# Reading an antibody interface with a helix-turn-helix protein

The starting design is an antibody Fv modelled against a mostly helical surface of its target, a helix-turn-helix type 11 domain-containing protein.

Starting design: VH: QVQLVQSGAEVKKPGASVKVSCKAFGYNFTKYNIHWVRQAPGQGLEWVGWISIKYGDPNYAQKFQGRVTMTRDTSISTAYMELSRLRSDDTAVYYCARHRKPYGALDIWGQGTMVTVSS VL: DIQMTQSPSSVSASVGDRVTIACRASESISRFLNWYQQRPGKAPQLLIYAADKLQSGVPSRFSGSGSGTDFTLTINSLQPEDFATYYCQQFSEDNATFGGGTKLEIK

Target, possibly one domain of the full protein: MSKVNLEEQDNGRQNRILLDCFRKVLDERLTKKQKFIVEFLQVNRPDNITRLAKFLSQELDCSESCVWNNLNALKRCGLVVNGENRPVRLSDVCIVVFRGDSNG

A model of the two together, with the target as the first chain:
């Protein structure tokens, strides 16, 4: 095994440790509503912001204004961004951080 | 007691339509959405779609687009599913079920309505 | 477009056994996975929601686990009333898909 391959394996392990730590910090700091929105956007690709706000308002049992506030909070911390052809999506960083949690 | 009560069994000929009703009891009807799920004899569960009770907006499974209409009447706490241009493979028990928040689980089910399509 | 593959399609087991039923999604569904029990001639009943959360009134011998694509339902200490068919179900805003079902037969 070459020296470069060992360094790549070590960097990969360090990245997984950092991502796991980051995910745990986010789990501690995000509200239940914010965590649900992140999980929902992992599975759904909404194309209409008004429809999204109505659905999340019902799902989270809160006002549409509450939904907007939580979406904006997620945008401010970089977990949600505006999509190219969609109103919102998870940022690339958010997708990478939570991908490891999907391995049941 | 929280429950969903469905209309009775229907026998239809191919090409006809059927409208199944689902009346809600014991909870605030407009706070929960309603799904429709069918099960052909001896087969598994098949999702037909859901309707937002508060807003009246439906979402249909692609297989049923153009043949199914879901509505509700909030004044009598009743949801409806109408399936048109019936064919023999639409023979099934049709269930309504309440959307549990969050994660889309179906926590309360109606008793089912048998719809038989035969020539 | 998400496909749910459930295995096994049937299983025979004795009272007191531990039974595990698997469900696999064709794409990651996070924890949007629910489990149902259907006894013969009855409507389905919710057992587990959000992959691992026990519905009110469901015995603690039932448990769910998994996230992403691979999920399991476990029944510890199988009882005679657990004879039924079990379904997993994924949910998204515009789609819900059930697995093909697992028929549990008591020996």
């Amino acid at each position: 095994m070459s020296k470069v391959n060992l360094e790549e394996q070590d960097n990969g392990r360090q990245n997984r440790i950092l991502l796991d730590c980051f995910r745990k910090v986010l789990d501690e700091r995000l509200t239940k509503k914010q965590k649900f929105i992140v999980e929902f956007l992992q599975v759904n690709r909404p194309d209409n912001i008004t429809r999204l706000a109505k659905f999340l308002s019902q799902e989270l049992d809160c006002s549409e204004s509450c939904v907007w506030n939580n979406l904006n909070a997620l945008k401010r911390c970089g977990l949600v961004v505006n999509g190219e052809n969609r109103p919102v999506r998870l940022s690339d960083v958010c997708i990478v951080v939570f991908r490891g949690d999907s391995n049941g | 007691q929280v429950q969903l009560v469905q209309s009775g069994a229907e026998v239809k000929k191919p090409g006809a339509s059927v409208k199944v009703s689902c009346k809600a009891f014991g909870y605030n009807f407009t706070k929960y959405n309603i799904h429709w799920v069918r099960q052909a004899p001896g087969q598994g569960l098949e999702w037909v779609g859901w309707i937002s009770i508060k807003y009246g907006d439906p979402n249909y499974a692609q297989k049923f687009q153009g043949r199914v209409t879901m509505t509700r009447d909030t004044s009598i706490s009743t949801a409806y599913m109408e399936l048109s241009r019936l064919r023999s493979d639409d023979t099934a028990v049709y269930y309504c079920a309440r959307h549990r928040k969050p994660y889309g689980a179906l926590d309360i089910w109606g008793q089912g309505t048998m719809v038989t399509v035969s020539s | 477009d998400i496909q749910m593959t459930q295995s096994p399609s049937s299983v025979s087991a004795s009272v007191g056994d531990r039974v595990t039923i698997a469900c696999r999604a064709s794409e990651s569904i996070s924890r949007f996975l629910n489990w149902y029990q259907q006894r013969p001639g009855k409507a389905p009943q919710l057992l587990i929601y959000a992959a691992d959360k026990l519905q009110s009134g469901v015995p603690s011998r039932f448990s769910g686990s998994g996230s992403g694509t691979d999920f399991t339902l476990t029944i510890n200490s199988l009882q005679p009333e657990d004879f039924a068919t079990y379904y997993c179900q994924q949910f998204s805003e515009d789609n819900a898909t059930f697995g093909g079902g697992t028929k549990l037969e008591i020996k």

Binder residues carry H: for the heavy chain or L: for the light chain, while target residues have no prefix. Numbering runs sequentially along each chain, not by an antibody scheme.

In CDR-H3, H:P102 and H:Y103 rest on F36, and L:F32 of CDR-L1 lies against F36, E39, F40 and V43. H:W50 and L:F91 meet F55, while polar contacts reach E39, N44, Q58, E59, D61 and E64.

All structures and binding effects here are computed predictions, not laboratory measurements. Each mutant is made from and compared with the incumbent, the best design so far.

## 1. H:P102H and L:F32N

Q: What happens when H:P102H in CDR-H3 is paired with L:F32N in CDR-L1?

A: Computed binding goes down sharply, and the incumbent stays. The proline lies against F36 and E59, and the phenylalanine covers a largely hydrophobic patch. The mutant cannot be placed reliably, so its contacts are unknown. Lost nonpolar packing is a plausible cause, but this pair does not separate the edits.

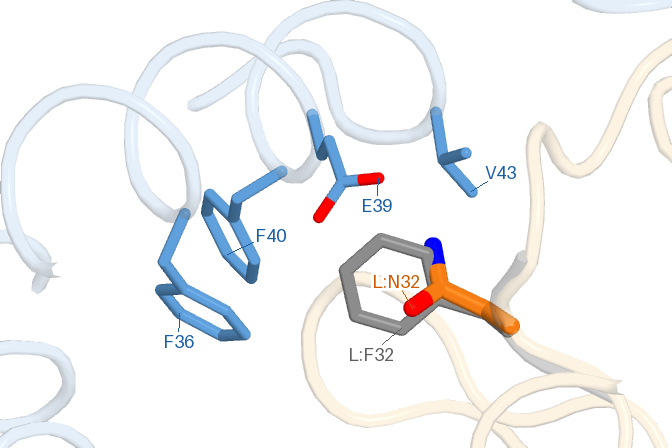
L:F32N beside F36, E39, F40 and V43, with the mutant laid onto the earlier design's pose, the old side chain gray, the new one orange and target residues blue. Here and below, any dashes link polar atoms that lie close in one sampled model; a bond that most other predictions lack is treated as absent in the text.

## 2. H:Y103K and L:R31A

Q: How do H:Y103K in CDR-H3 and L:R31A in CDR-L1 fare together?

A: The modelled interaction gets weaker, so neither is kept. Lysine retains tyrosine's contact with F36 and backbone hydrogen bond to E59, but replaces its packing and hydrogen bond at E39 with a salt bridge. Alanine gives up arginine's bridge to E39. A new bridge from H:D57 to K54 apparently does not compensate.

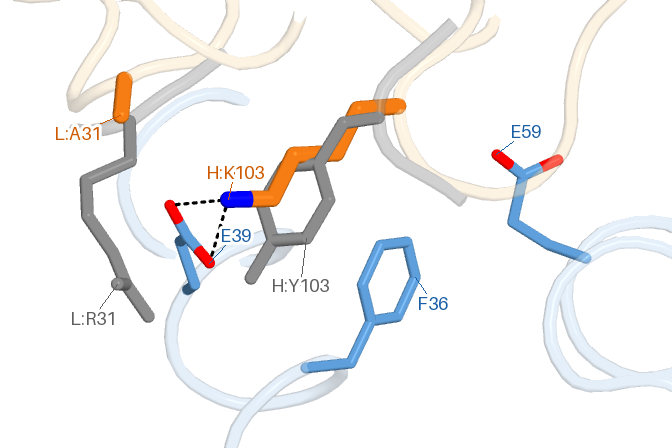
H:Y103K and L:R31A with the target's F36, E39 and E59.

## 3. H:Y103R

Q: What does H:Y103R do on its own?

A: Computed binding goes down, and tyrosine stays. Arginine keeps the F36 contact and backbone bond to E59 and forms a salt bridge with E39, against which L:S30 now rests. Tyrosine's ring packing and hydrogen bond seem to suit E39 better than a flexible positive side chain does.

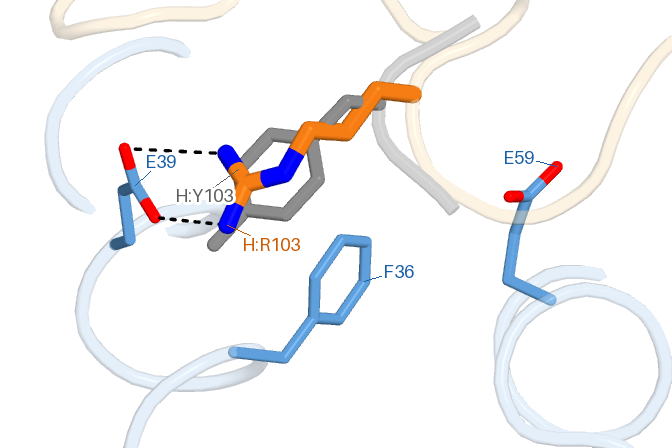
H:Y103R beside F36, E39 and E59.

## 4. L:F91Y

Q: What follows when L:F91Y adds a hydroxyl in CDR-L3?

A: The modelled interaction is about the same, and the incumbent stands. The ring still meets F55 and gains a hydrogen bond to E59, while H:H99 loses its packing against E59. The gain and loss may cancel.

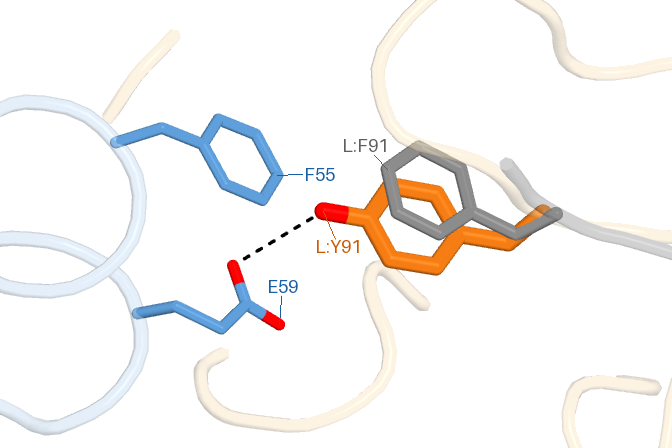
L:F91Y with F55 and E59.

## 5. H:N59D and H:K101T

Q: What is the effect of H:N59D in CDR-H2 with H:K101T in CDR-H3?

A: Computed binding holds roughly level, and neither edit is kept. Aspartate turns a glancing contact with R51 into a salt bridge. Threonine stays against E59 but loses lysine's bridge to D61 and hydrogen bond to the Q58 backbone. Packing against E59 also shifts from H:H99 to L:F91. One charge pair may simply be replacing another.

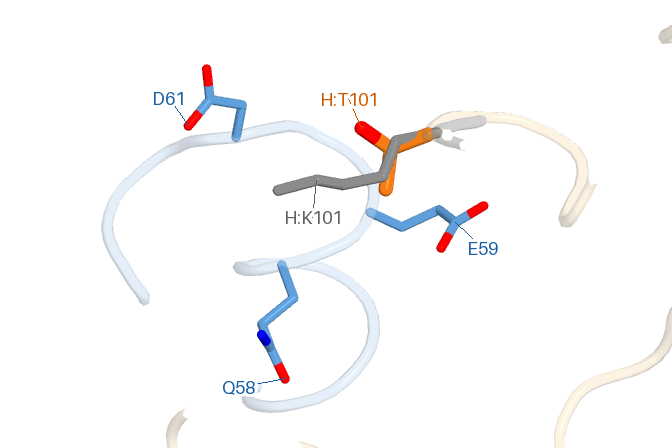
H:K101T near Q58, E59 and D61.

## 6. H:R100L and H:Y103R

Q: How does the design respond to H:R100L and H:Y103R, both in CDR-H3?

A: The modelled interface deteriorates, and both are dropped. H:R100 only grazes E59, and leucine finds no lasting contact. Arginine at H:103 meets F36 and pairs with E39, but the backbone bond to E59 is gone. Since H:Y103R alone lowers computed binding, leucine need not be responsible.

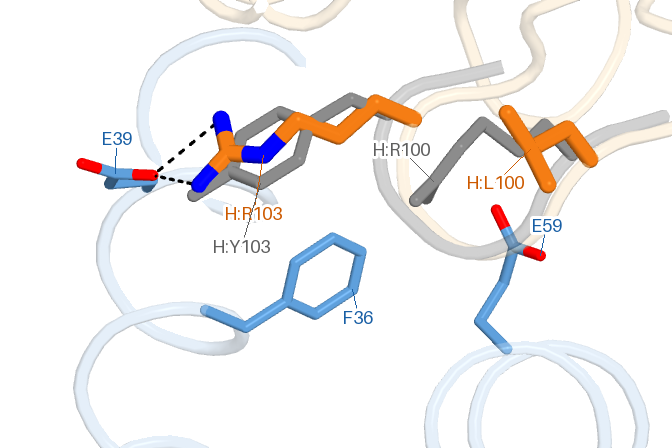
H:Y103R and H:R100L with F36, E39 and E59.

## 7. H:K101P and L:E93Q

Q: What comes of combining H:K101P in CDR-H3 with L:E93Q in CDR-L3?

A: The modelled interaction gets stronger, and this mutant becomes the incumbent. Proline stays against E59 while giving up lysine's links to D61 and the Q58 backbone. Glutamine, like glutamate, rests on F40 and F55 and makes a backbone hydrogen bond to N44.

These contacts do not explain the gain. Proline may stiffen the loop, or a neutral amide may sit more easily beside aromatic rings, but neither edit is tested alone.

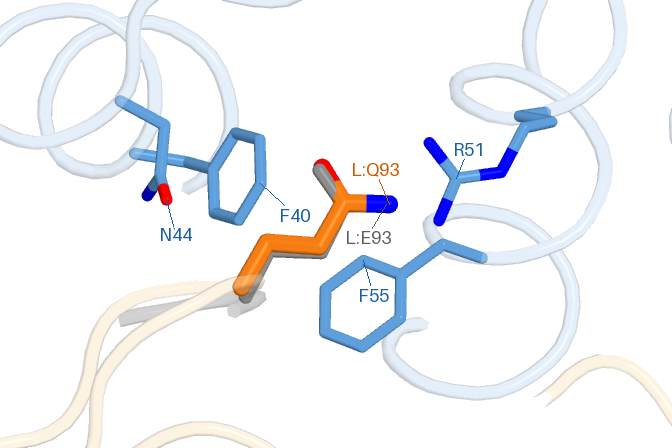
L:E93Q among F40, N44, R51 and F55.

## 8. L:R31S

Q: What happens when L:R31S puts a small, neutral side chain in CDR-L1?

A: Computed binding hardly moves, and arginine is retained. Its salt bridge to E39 gives way to a backbone hydrogen bond with the same residue. The bridge appears dispensable, perhaps because water competes for both charges.

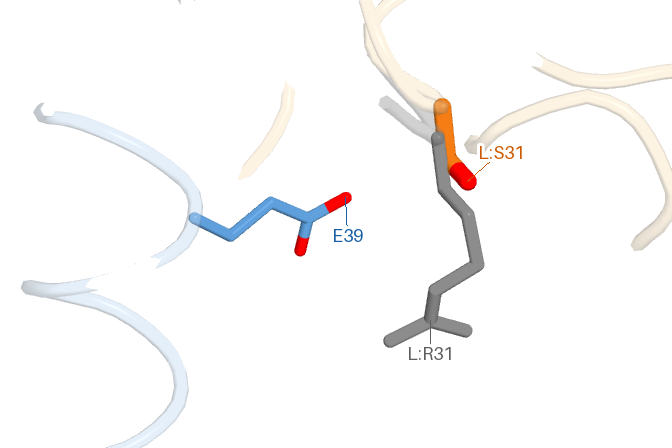
L:R31S next to E39.

## 9. H:P102A

Q: How does H:P102A in CDR-H3 fare?

A: The modelled interaction is essentially unchanged, and proline stays. Alanine leans on F36 just as proline does, suggesting that a small nonpolar side chain is enough here.

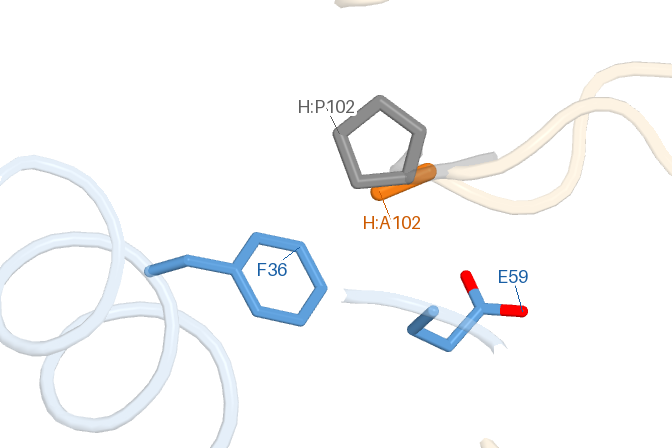
H:P102A with F36 and E59.

## 10. L:F32R and L:F91A

Q: What do L:F32R in CDR-L1 and L:F91A in CDR-L3 do together?

A: The modelled interface deteriorates severely, and the mutant is discarded. The edits remove the ring covering F36, E39, F40 and V43 and the ring against F55. No trustworthy binding arrangement emerges. Lost hydrophobic cover is a likely cause, though each edit's share is unknown.

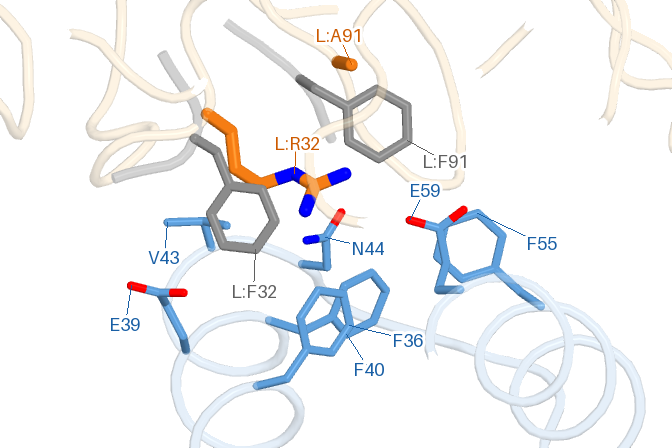
L:F32R and L:F91A with F36, E39, F40, V43, N44, F55 and E59.

## 11. H:W50Y

Q: What results when H:W50Y exchanges aromatic side chains in CDR-H2?

A: Computed binding stays about level, and tryptophan remains. It sits against F55, whereas tyrosine only brushes F55 and R51. L:Q93 also loses its packing with F40 and F55. The contacts do not explain why these losses cost so little.

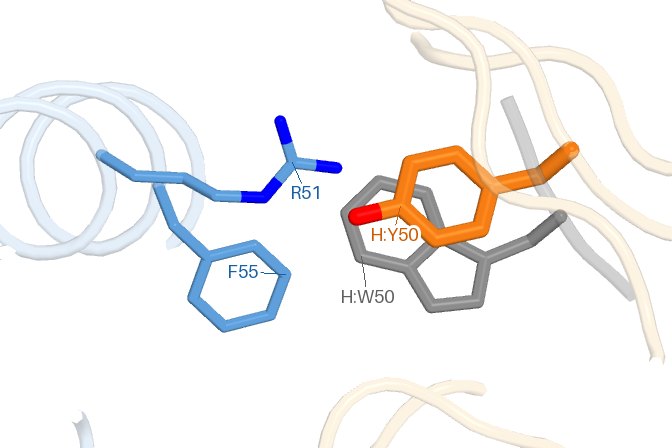
H:W50Y near R51 and F55.

## 12. H:K54Y

Q: What does H:K54Y in CDR-H2 do?

A: The modelled interaction is much as before, so the edit is not kept. Both lysine and tyrosine merely skim Q58, which suggests a position on the fringe of the interface.

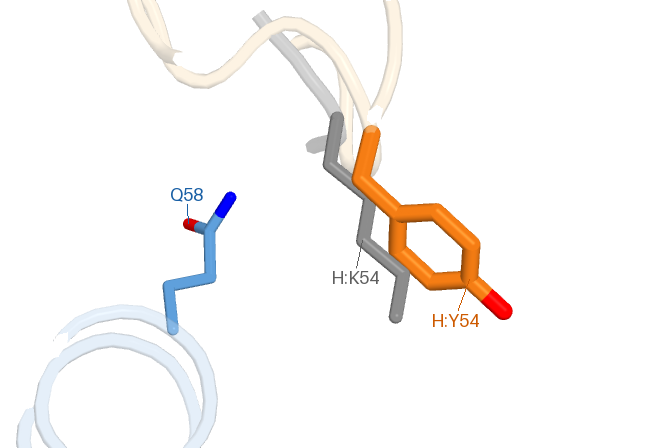
H:K54Y beside Q58.

## 13. L:S30A

Q: What follows when L:S30A removes a hydroxyl from CDR-L1?

A: There is no clear shift in computed binding, and serine stays. Its hydrogen bond to E39 is replaced by alanine's packing against that residue, apparently an even trade.

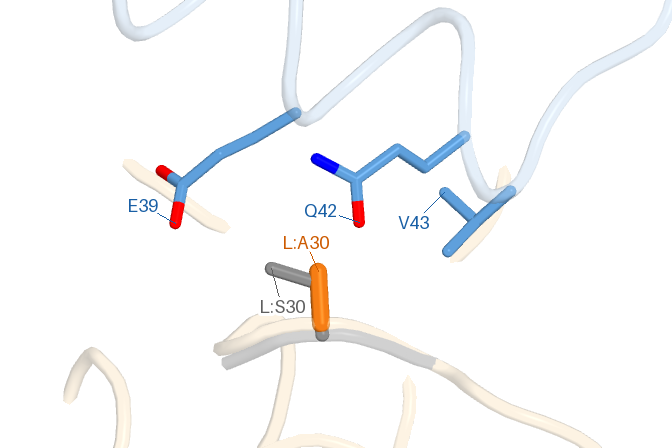
L:S30A with E39, Q42 and V43.

## 14. H:Y103H and L:F32Y

Q: How do H:Y103H and L:F32Y, each replacing one aromatic ring with another, fare together?

A: The modelled interaction gets much weaker, and the incumbent holds. Both original rings contact F36 and E39, with L:F32 also reaching F40 and V43. The mutant's placement is too uncertain to assign contacts. Histidine may fail to reproduce tyrosine's fit, or the added hydroxyl at L:32 may disturb the hydrophobic patch, but neither effect is isolated.

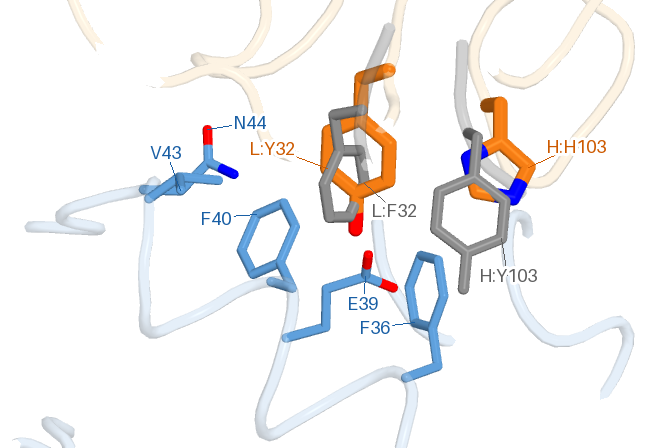
L:F32Y and H:Y103H with F36, E39, F40, V43 and N44.

## 15. H:N59W

Q: What happens when H:N59W brings a large ring into CDR-H2?

A: Computed binding is about the same, and asparagine is retained. In this incumbent it hydrogen-bonds to R51, whereas tryptophan lies against that arginine. The position seems to accept different ways of meeting R51.

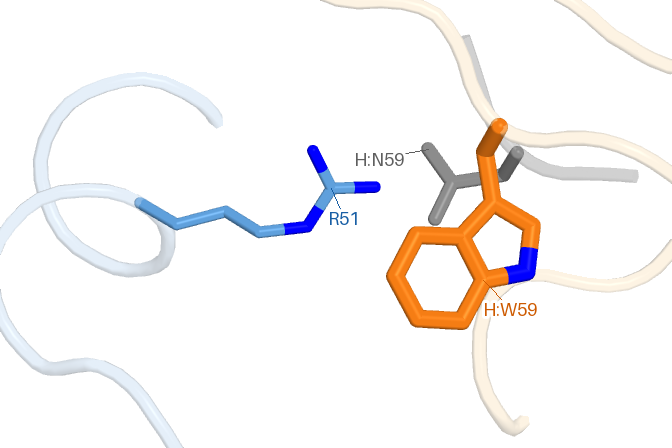
H:N59W next to R51.

## 16. L:S92T

Q: What is the effect of L:S92T, which adds a methyl group in CDR-L3?

A: Computed binding goes up, making this the new incumbent. Serine scarcely reaches V43 and N44, while threonine settles against V43. The methyl probably extends the binder's cover of the hydrophobic patch that L:F32 also occupies.

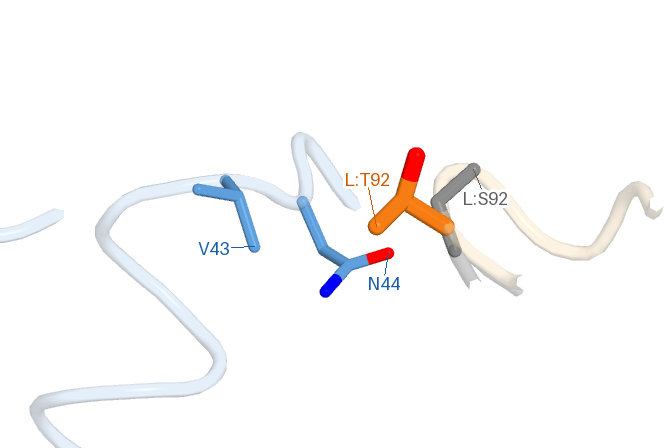
L:S92T beside V43 and N44.

## 17. L:D52S

Q: How does the design respond when L:D52S removes a charge from CDR-L2?

A: The modelled interaction holds steady, and the edit is not carried forward. Neither aspartate nor serine makes persistent contact with the target, which probably accounts for the indifference.

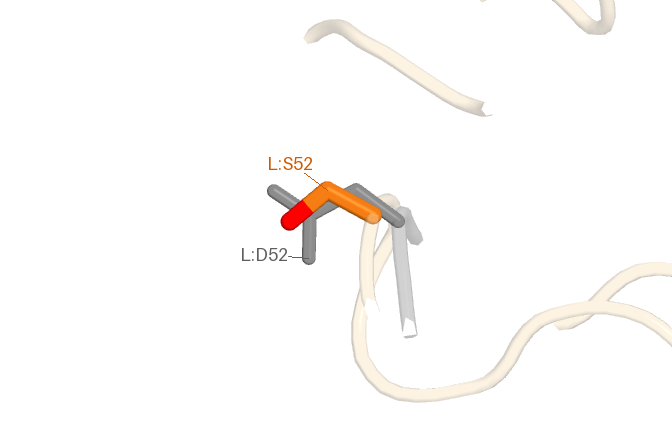
L:D52S, with no target residue close enough to be drawn.

## 18. L:F32N

Q: What does L:F32N in CDR-L1 do by itself?

A: Computed binding goes down steeply, and phenylalanine stays. Its ring spans F36, E39, F40 and V43, whereas asparagine only grazes E39 and V43. L:S30 also loses its packing against E39, and a new salt bridge from H:D57 to K54 does not rescue the mutant. This single edit points to a need for hydrophobic bulk here, and could be enough to explain mutant 1.

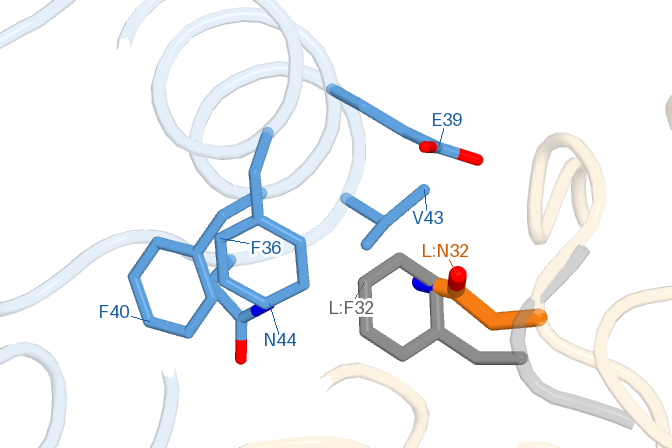
L:F32N with F36, E39, F40, V43 and N44.

## The final design

The best design overall is mutant 16: VH: QVQLVQSGAEVKKPGASVKVSCKAFGYNFTKYNIHWVRQAPGQGLEWVGWISIKYGDPNYAQKFQGRVTMTRDTSISTAYMELSRLRSDDTAVYYCARHRPPYGALDIWGQGTMVTVSS VL: DIQMTQSPSSVSASVGDRVTIACRASESISRFLNWYQQRPGKAPQLLIYAADKLQSGVPSRFSGSGSGTDFTLTINSLQPEDFATYYCQQFTQDNATFGGGTKLEIK

It carries H:K101P, L:S92T and L:E93Q. Its computed binding is far stronger than that of the starting design, although the interface is predicted with only moderate confidence.

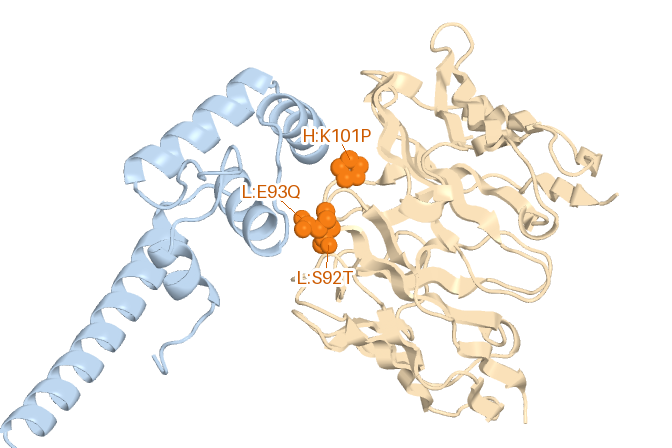
The whole final complex, with the target pale blue, the binder pale orange and side chains that differ from the start as orange spheres.

## What this target wants from a binder

The predictions favor close nonpolar cover of F36, F40 and V43. Phenylalanine at L:32 is central, threonine at L:92 adds packing against V43, and either proline or alanine serves at H:102. At H:103 they favor tyrosine, which both rests on F36 and hydrogen-bonds to E39. Proline at H:101 and glutamine at L:93 are favored as a pair.

F55 is met by aromatic side chains at H:50 and L:91, each of which tolerates tyrosine. In the final model, H:N33 and H:S52 hydrogen-bond to Q58, H:H99 to E59 and H:Y55 to E64, while H:K31 pairs with D61 and L:D94 with R51. These polar positions are never edited, so their importance is untested.

The predictions argue against replacing L:F32: every mutant that does so fares far worse, though only asparagine is tried alone. They also disfavor trading H:Y103 for a positive side chain, even with acidic E39 beside it. On this surface, a new salt bridge or hydrogen bond is no assurance of stronger computed binding, especially when it costs a well-fitted ring.